User: How does a binder cover a greasy helical surface bordered by charged side chains? The target is a PadR N-terminal domain-containing transcription regulator from unclassified Bacillota.

Target: MDERHLLLLGLLMAQRQHGYSINEFIERNLGRVSGMKRATAYALLEKLERDGLVSMETVETVGNYPPRKVYAITEAGRETFFALMQQLLVDPEPSPSVGEIALMFVDWLERDRVTDLLQERAQRLRALADQLRAMPAHKDAPGVNLAVERKIALLHAEEAWLRQLIARLGSQPQKVECDDD

Starting minibinder: SDDDDDKLLEKIYKLLDKVDDIPDDDDEDNKKKKMKLLQEAWNIAGELSPSAKIIAAIIIAVYALLVVQ

In silico complex, binder last:
Amino acid sequence: MDERHLLLLGLLMAQRQHGYSINEFIERNLGRVSGMKRATAYALLEKLERDGLVSMETVETVGNYPPRKVYAITEAGRETFFALMQQLLVDPEPSPSVGEIALMFVDWLERDRVTDLLQERAQRLRALADQLRAMPAHKDAPGVNLAVERKIALLHAEEAWLRQLIARLGSQPQKVECDDD
Amino acid sequence: SDDDDDKLLEKIYKLLDKVDDIPDDDDEDNKKKKMKLLQEAWNIAGELSPSAKIIAAIIIAVYALLVVQ
């Protein structure tokens, strides 16, 4: 189970806790939330139902409208939500980032080219942080605010590291390529 | 009211559809366009009742975090 399961269970926890029916909005946005196609998102919900973590009911409608699927978290789903949330809050990500992998090969580029690329990356990180900062905090969603704040902090931290690296590279002589070892 | 929330949620959904219509690439202008639409959806979410606001805020924030990753 991963962050996609946690997100789906968490949305259903929010619906249950507040008693407001927002099922259609959740259903229409499942593909966006999971970062996957809608068919794959429904497959994930069906797996959660088979595992007893989610219940699904078909609610009859009147007239020409098709029946609705109504999803609800079960008690086992609630227990799993809290366990998975605590695990993901504690455990750091296990794999290297795409940026770290790319950095492993920067010696294969000319220093001026590396500096230009890193300067562009630093500018993009700052722009992204500024765009997130333009989303003001919602009083009623303190956890969401913390997630956005964390992302801004990480974007700024990488920008700061890149600017220090760029300055360090600019103060060092570039090695001369040599044909004889 | 629930009816007011439904109207606001539909506005948010249409904005998210517009985000989906912008190419998913590394173009900075496209990312800025996506973020402007998400900021508009985020502002509309502030007018929702508390339960609907929490759910909408989660969805919009996840979308924004995916754009900036």
């Amino acid at each position: 189970m991963d962050e996609r399961h946690l997100l789906l269970l968490g949305l259903l926890m929010a619906q249950r806790q507040h008693g407001y029916s927002i099922n259609e909005f959740i259903e229409r946005n499942l593909g966006r939330v999971s970062g996957m196609k809608r068919a794959t998102a429904y497959a994930l919900l069906e797996k959660l139902e088979r595992d007893g973590l989610v219940s699904m009911e078909t609610v009859e409608t009147v007239g020409n409208y098709p029946p609705r699927k109504v999803y609800a978290i079960t008690e086992a789903g609630r227990e799993t939500f809290f366990a998975l949330m605590q695990q993901l809050l504690v455990d750091p990500e296990p794999s290297p980032s795409v940026g770290e992998i790319a950095l492993m090969f920067v010696d294969w580029l000319e220093r001026d080219r590396v500096t230009d690329l890193l300067q562009e990356r630093a500018q993009r990180l700052r722009a992204l942080a500024d765009q997130l900062r333009a989303m003001p905090a919602h009083k009623d969603a303190p956890g969401v605010n913390l997630a956005v704040e964390r992302k801004i902090a990480l974007l700024h931290a990488e920008e700061a590291w890149l600017r220090q690296l760029i300055a360090r590279l600019g103060s060092q002589p570039q090695k001369v390529e040599c044909d004889d070892d | 009211s629930d009816d007011d929330d439904d109207k606001l949620l539909e506005k948010i959904y249409k904005l998210l559809d517009k985000v989906d219509d912008i190419p998913d690439d590394d173009d900075e202008d496209n990312k800025k366009k996506k973020m402007k639409l998400l900021q508009e959806a985020w502002n509309i979410a502030g007018e929702l009742s508390p339960s609907a606001k929490i759910i909408a805020a989660i969805i919009i924030a996840v979308y924004a975090l995916l754009v900036v990753q």

Advisor: The binder's third helix meets the target's hydrophobic residues, its first pairs acids with target arginines, and its second lies along the target from Arg124 to His138. All structures and outcomes here are computed predictions, not laboratory measurements.

User: What happens on changing the binder's aspartate 6 to isoleucine, methionine 35 to glutamine and leucine 66 to tyrosine?

Advisor: The variant ranks worse. Tyr66 reaches target Ser34 and Gly35, but helix 2 loses a salt bridge to target Arg124 and a hydrogen bond to Gln131, which may outweigh that gain.

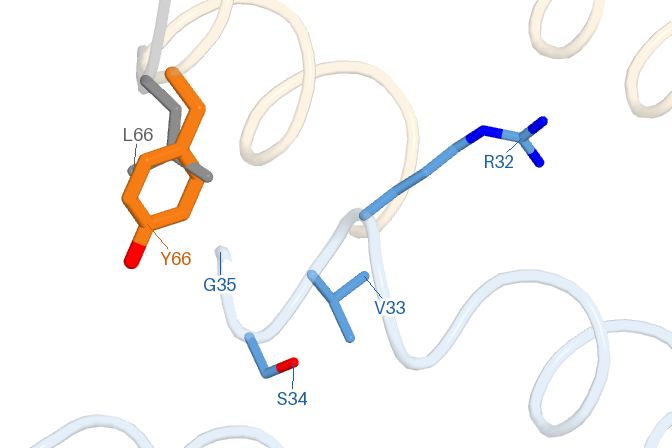
Leucine 66 to tyrosine, old side chain gray and new orange, with target Ser34 and Gly35 in blue. Dashes in these pictures mark polar contacts in a single prediction; the discussion ignores those that don't recur across predictions.

User: And isoleucine 12 to leucine, tyrosine 63 to glutamine and leucine 66 to alanine?

Advisor: It ranks about level, so the starting design remains the parent sequence. Gln63 rests against target Arg32 as tyrosine does, while position 12 lets go of target Phe25 with little apparent cost.

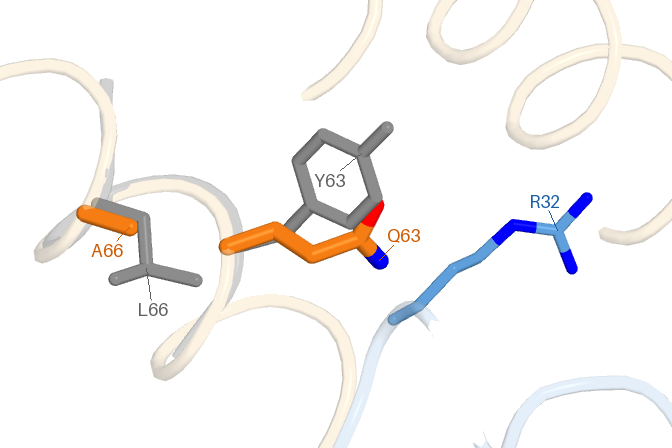
Tyrosine 63 to glutamine and leucine 66 to alanine, beside target Arg32.

User: What about leucine 66 to lysine with valine 68 to aspartate?

Advisor: This ranks better and becomes the parent sequence. At the end of helix 3, Asp68 still touches target Leu128 and replaces packing on Lys151 with a salt bridge, while Lys66 only grazes the target. Charge pairing may help, though neither change is isolated.

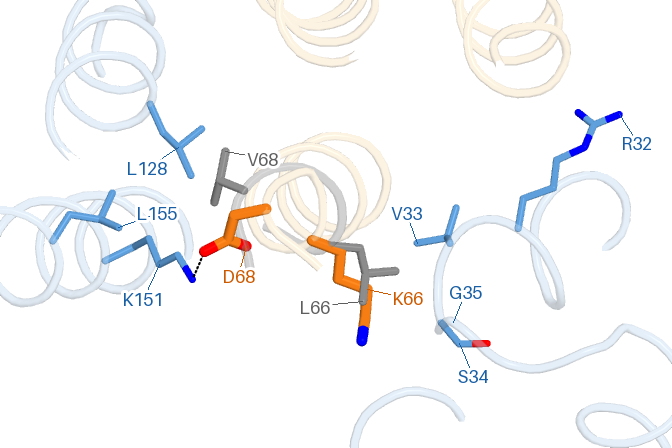
Valine 68 to aspartate and leucine 66 to lysine, with target Val33, Leu128 and Lys151.

User: Glutamate 10 to glutamine and alanine 45 to histidine?

Advisor: The pair ranks worse. Neutral Gln10 gives up the salt bridge to target Arg28. His45 hydrogen-bonds to target His138, but binder Trp42 loses its own bonds there, suggesting competition for one partner.

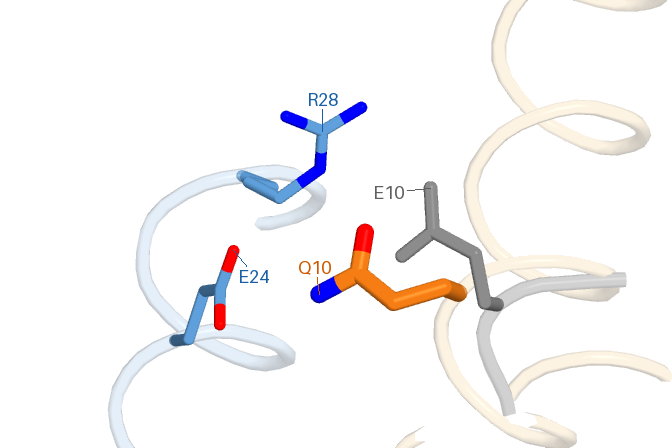
Glutamate 10 to glutamine, near target Glu24 and Arg28.

User: How about isoleucine 59 to leucine and tyrosine 63 to phenylalanine?

Advisor: That ranks worse too. In mid-helix 3, Leu59 keeps target Phe25 and Asn29 but loses Leu11 and Val33, perhaps because it branches farther from the backbone. Phe63 stays against target Arg32.

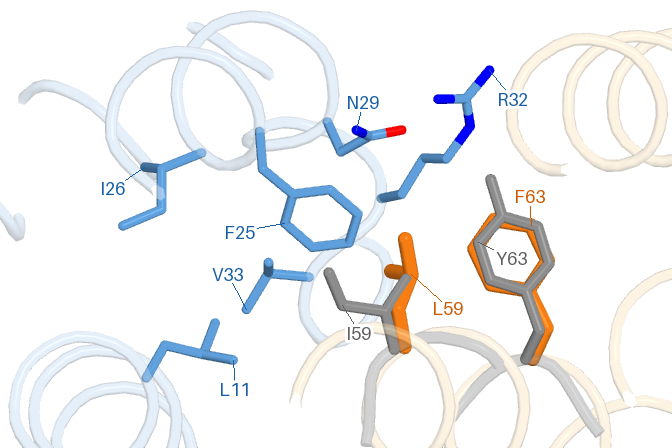
Isoleucine 59 to leucine and tyrosine 63 to phenylalanine, with target Leu11, Phe25, Arg32 and Val33.

User: Isoleucine 58 to valine, isoleucine 59 to leucine and leucine 65 to aspartate?

Advisor: This variant ranks far worse, and its placement on the target is too uncertain to read contacts. In the parent sequence, both isoleucines touch target Leu11, and Leu65 lies against target Lys151. Disturbing that hydrophobic face while adding a charge plausibly undermines it.

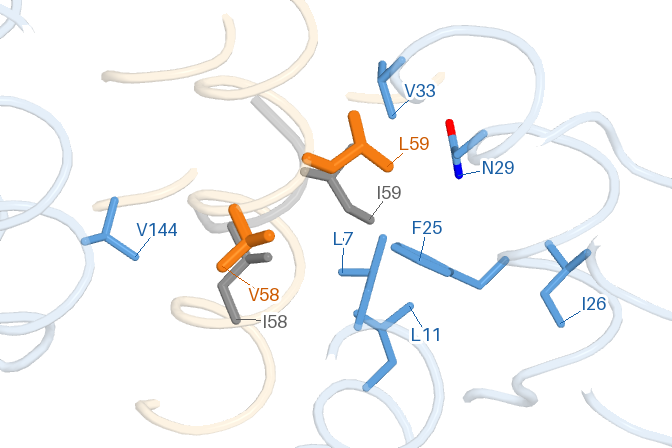
Isoleucine 59 to leucine and isoleucine 58 to valine, with target Leu11, Phe25 and Val33.

User: What of glutamate 28 to methionine, alanine 57 to leucine and aspartate 68 to alanine?

Advisor: Together they rank better and are carried forward. Met28 lies along target Arg124 and Leu128, Leu57 meets target His138 instead of Val144, and Ala68 touches target Leu132. Two salt bridges disappear, including Asp68's, so nonpolar packing seems able to replace charge pairing here.

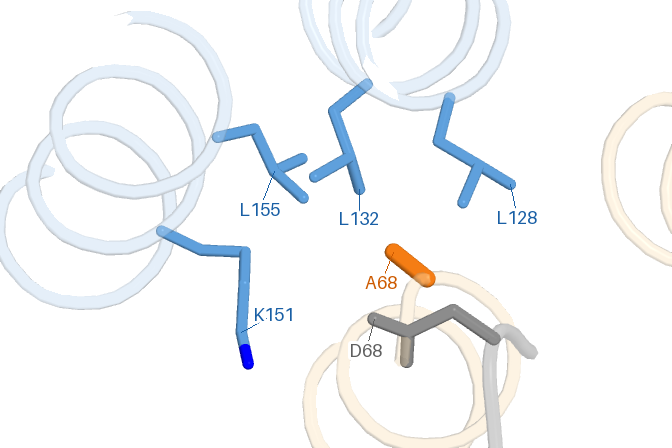
Aspartate 68 to alanine, among target Leu128, Leu132 and Lys151.

User: Lysine 31 to glutamine, glutamine 39 to leucine and leucine 57 to tyrosine?

Advisor: The result ranks worse. Leu39, in helix 2, cannot keep glutamine's hydrogen bond to the backbone of target Gln131. Tyr57 gains one to target His138, apparently without compensating, and position 31 stays peripheral.

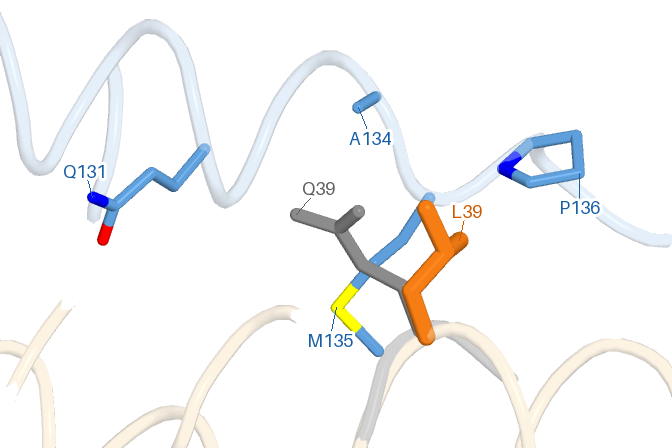
Glutamine 39 to leucine, beside target Gln131, Ala134 and Met135.

User: And glutamine 39 to arginine, tryptophan 42 to serine and serine 51 to glutamate?

Advisor: This ranks better, giving a new parent sequence. Arg39 hydrogen-bonds to target Gln131. Ser42 sheds much of tryptophan's packing yet keeps the hydrogen bonds to target His138. Glu51 leaves target His18 and bonds to the loop backbone at Arg16 and Gln17, whose amides suit a carboxylate. These polar contacts may jointly explain the gain.

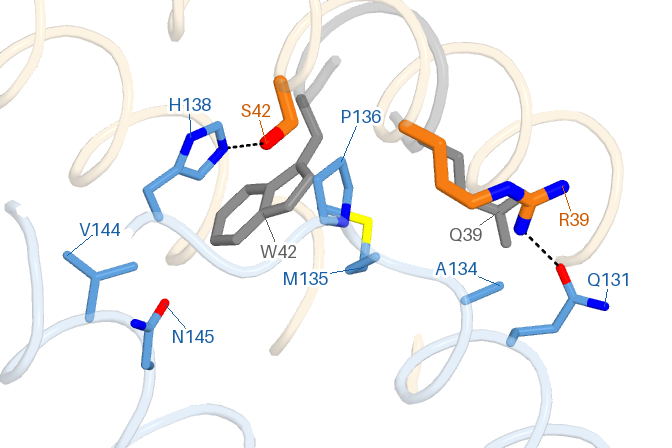
Tryptophan 42 to serine and glutamine 39 to arginine, with target Gln131, Pro136 and His138.

User: Tyrosine 13 to asparagine with methionine 35 to phenylalanine?

Advisor: The ranking is essentially unchanged. Asn13 adds a hydrogen bond to target Asn29, while Phe35 keeps target Gln131 and Leu132 but loses Met135. Gain and loss may cancel.

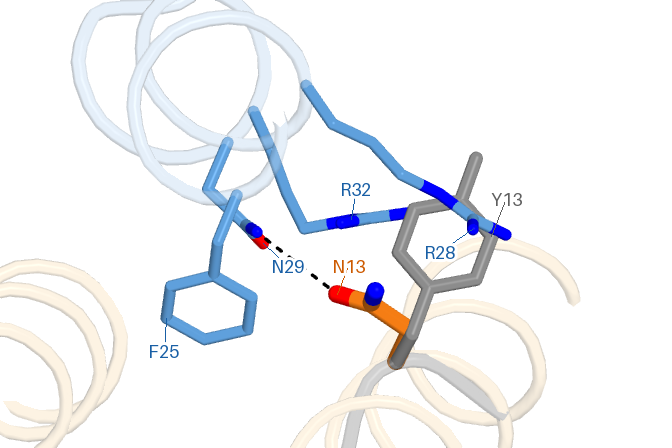
Tyrosine 13 to asparagine, near target Phe25, Arg28 and Asn29.

User: What about leucine 16 to methionine, isoleucine 59 to valine and valine 67 to alanine?

Advisor: It ranks about even with the parent sequence. Val59 loses target Leu11 but, unlike leucine, retains Val33, so branching near the backbone may matter. Met16 still meets target Arg32, and position 67 hardly reaches the target.

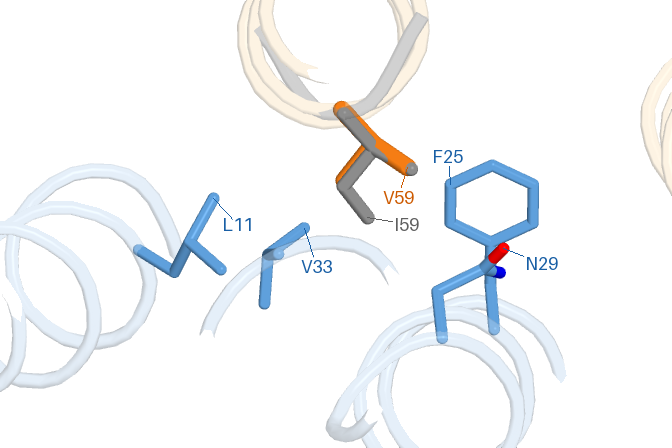
Isoleucine 59 to valine, with target Leu11, Phe25 and Val33.

User: Leucine 57 to glutamate and tyrosine 63 to phenylalanine?

Advisor: These rank worse. Both positions keep their partners, but binder Ser42 loses its hydrogen bonds to target His138. The new carboxylate may disturb that loop, though Phe63, present in an earlier losing variant, could share the blame.

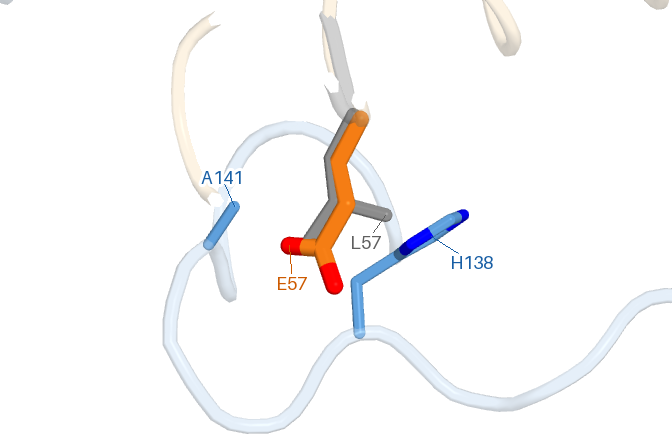
Leucine 57 to glutamate, beside target His138 and Ala141.

User: How do leucine 16 to phenylalanine and glutamine 69 to serine fare?

Advisor: They leave the ranking about where it is. Phe16 adds contact with target Phe25 and Asn29 but loses a backbone hydrogen bond to Arg32, and terminal Ser69 bonds to target Lys151. The extra contacts bring no evident benefit.

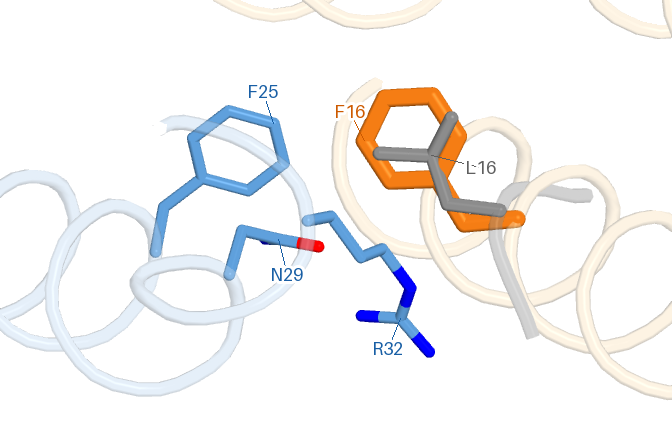
Leucine 16 to phenylalanine, with target Phe25, Asn29 and Arg32.

User: Alanine 56 to glycine, leucine 57 to proline and leucine 65 to glutamine?

Advisor: That combination ranks far worse. Gly56 loses target Phe25, although Pro57 and Gln65 keep their partners, and binder Ser42 and Glu51 lose some hydrogen bonding. Glycine is flexible and proline lacks an amide hydrogen, so helix 3 is probably destabilized.

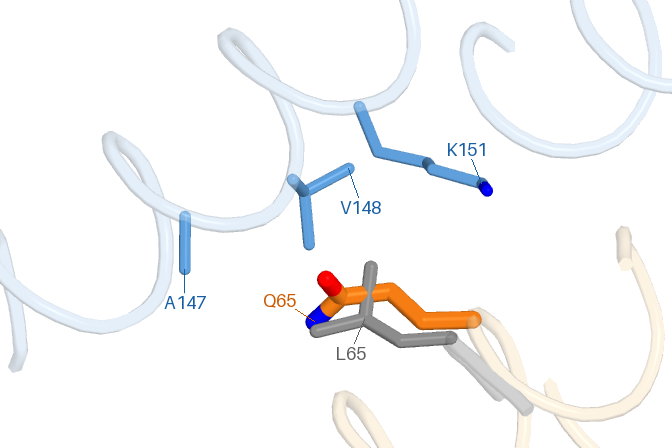
Leucine 65 to glutamine, near target Ala147, Val148 and Lys151.

User: Glutamate 10 to proline, tyrosine 13 to phenylalanine and tyrosine 63 to leucine?

Advisor: The variant ranks about the same. Pro10 forfeits the salt bridge to target Arg28, which therefore seems dispensable. Phe13 adds contact with target Phe25, and Leu63 still leans on target Arg32.

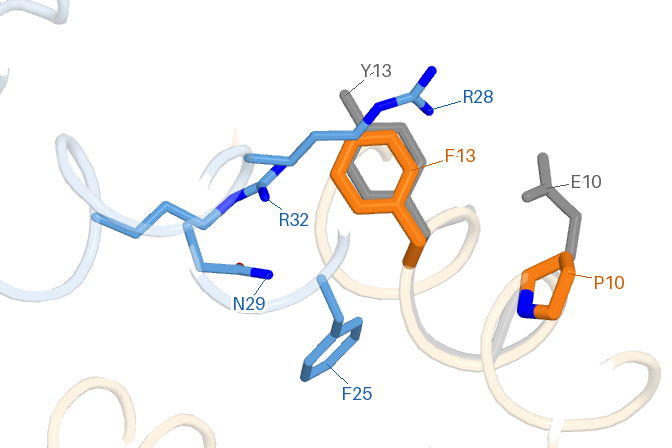
Tyrosine 13 to phenylalanine and glutamate 10 to proline, with target Phe25 and Arg28.

User: Which design is best overall?

Advisor: The parent sequence carrying Met28, Arg39, Ser42, Glu51, Leu57, Lys66 and Ala68 ranks far better than the start, with a confidently predicted interface.

Its sequence: SDDDDDKLLEKIYKLLDKVDDIPDDDDMDNKKKKMKLLREASNIAGELSPEAKIIALIIIAVYALKVAQ

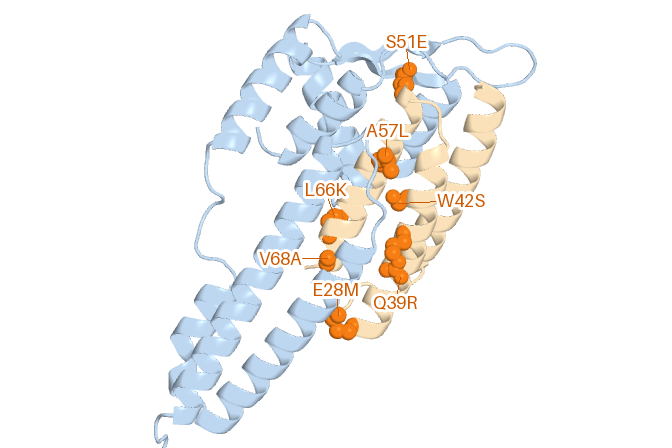
The final complex, target pale blue and binder pale orange, with side chains that differ from the start as orange spheres.

User: So what does this target want from a binder?

Advisor: The predictions favor an intact, hydrophobic helix 3: Ile58 on target Leu11, isoleucine or valine at 59 on target Phe25 and Val33, Leu57 on target His138, and Leu65 along target Lys151. Nonpolar Met28 and small Ala68 suit the patch around target Leu128.

Around that core they favor hydrogen bonds, from Arg39 to target Gln131, Ser42 to target His138, and Glu51 to the target backbone at Arg16 and Gln17. Binder positions 13 and 16 tolerate varied side chains.

They disfavor glycine and proline within helix 3, polar residues at 65, leucine at 59, tyrosine or glutamate at 57, and possibly phenylalanine at 63. Because every variant combines changes, each single-position preference remains an inference.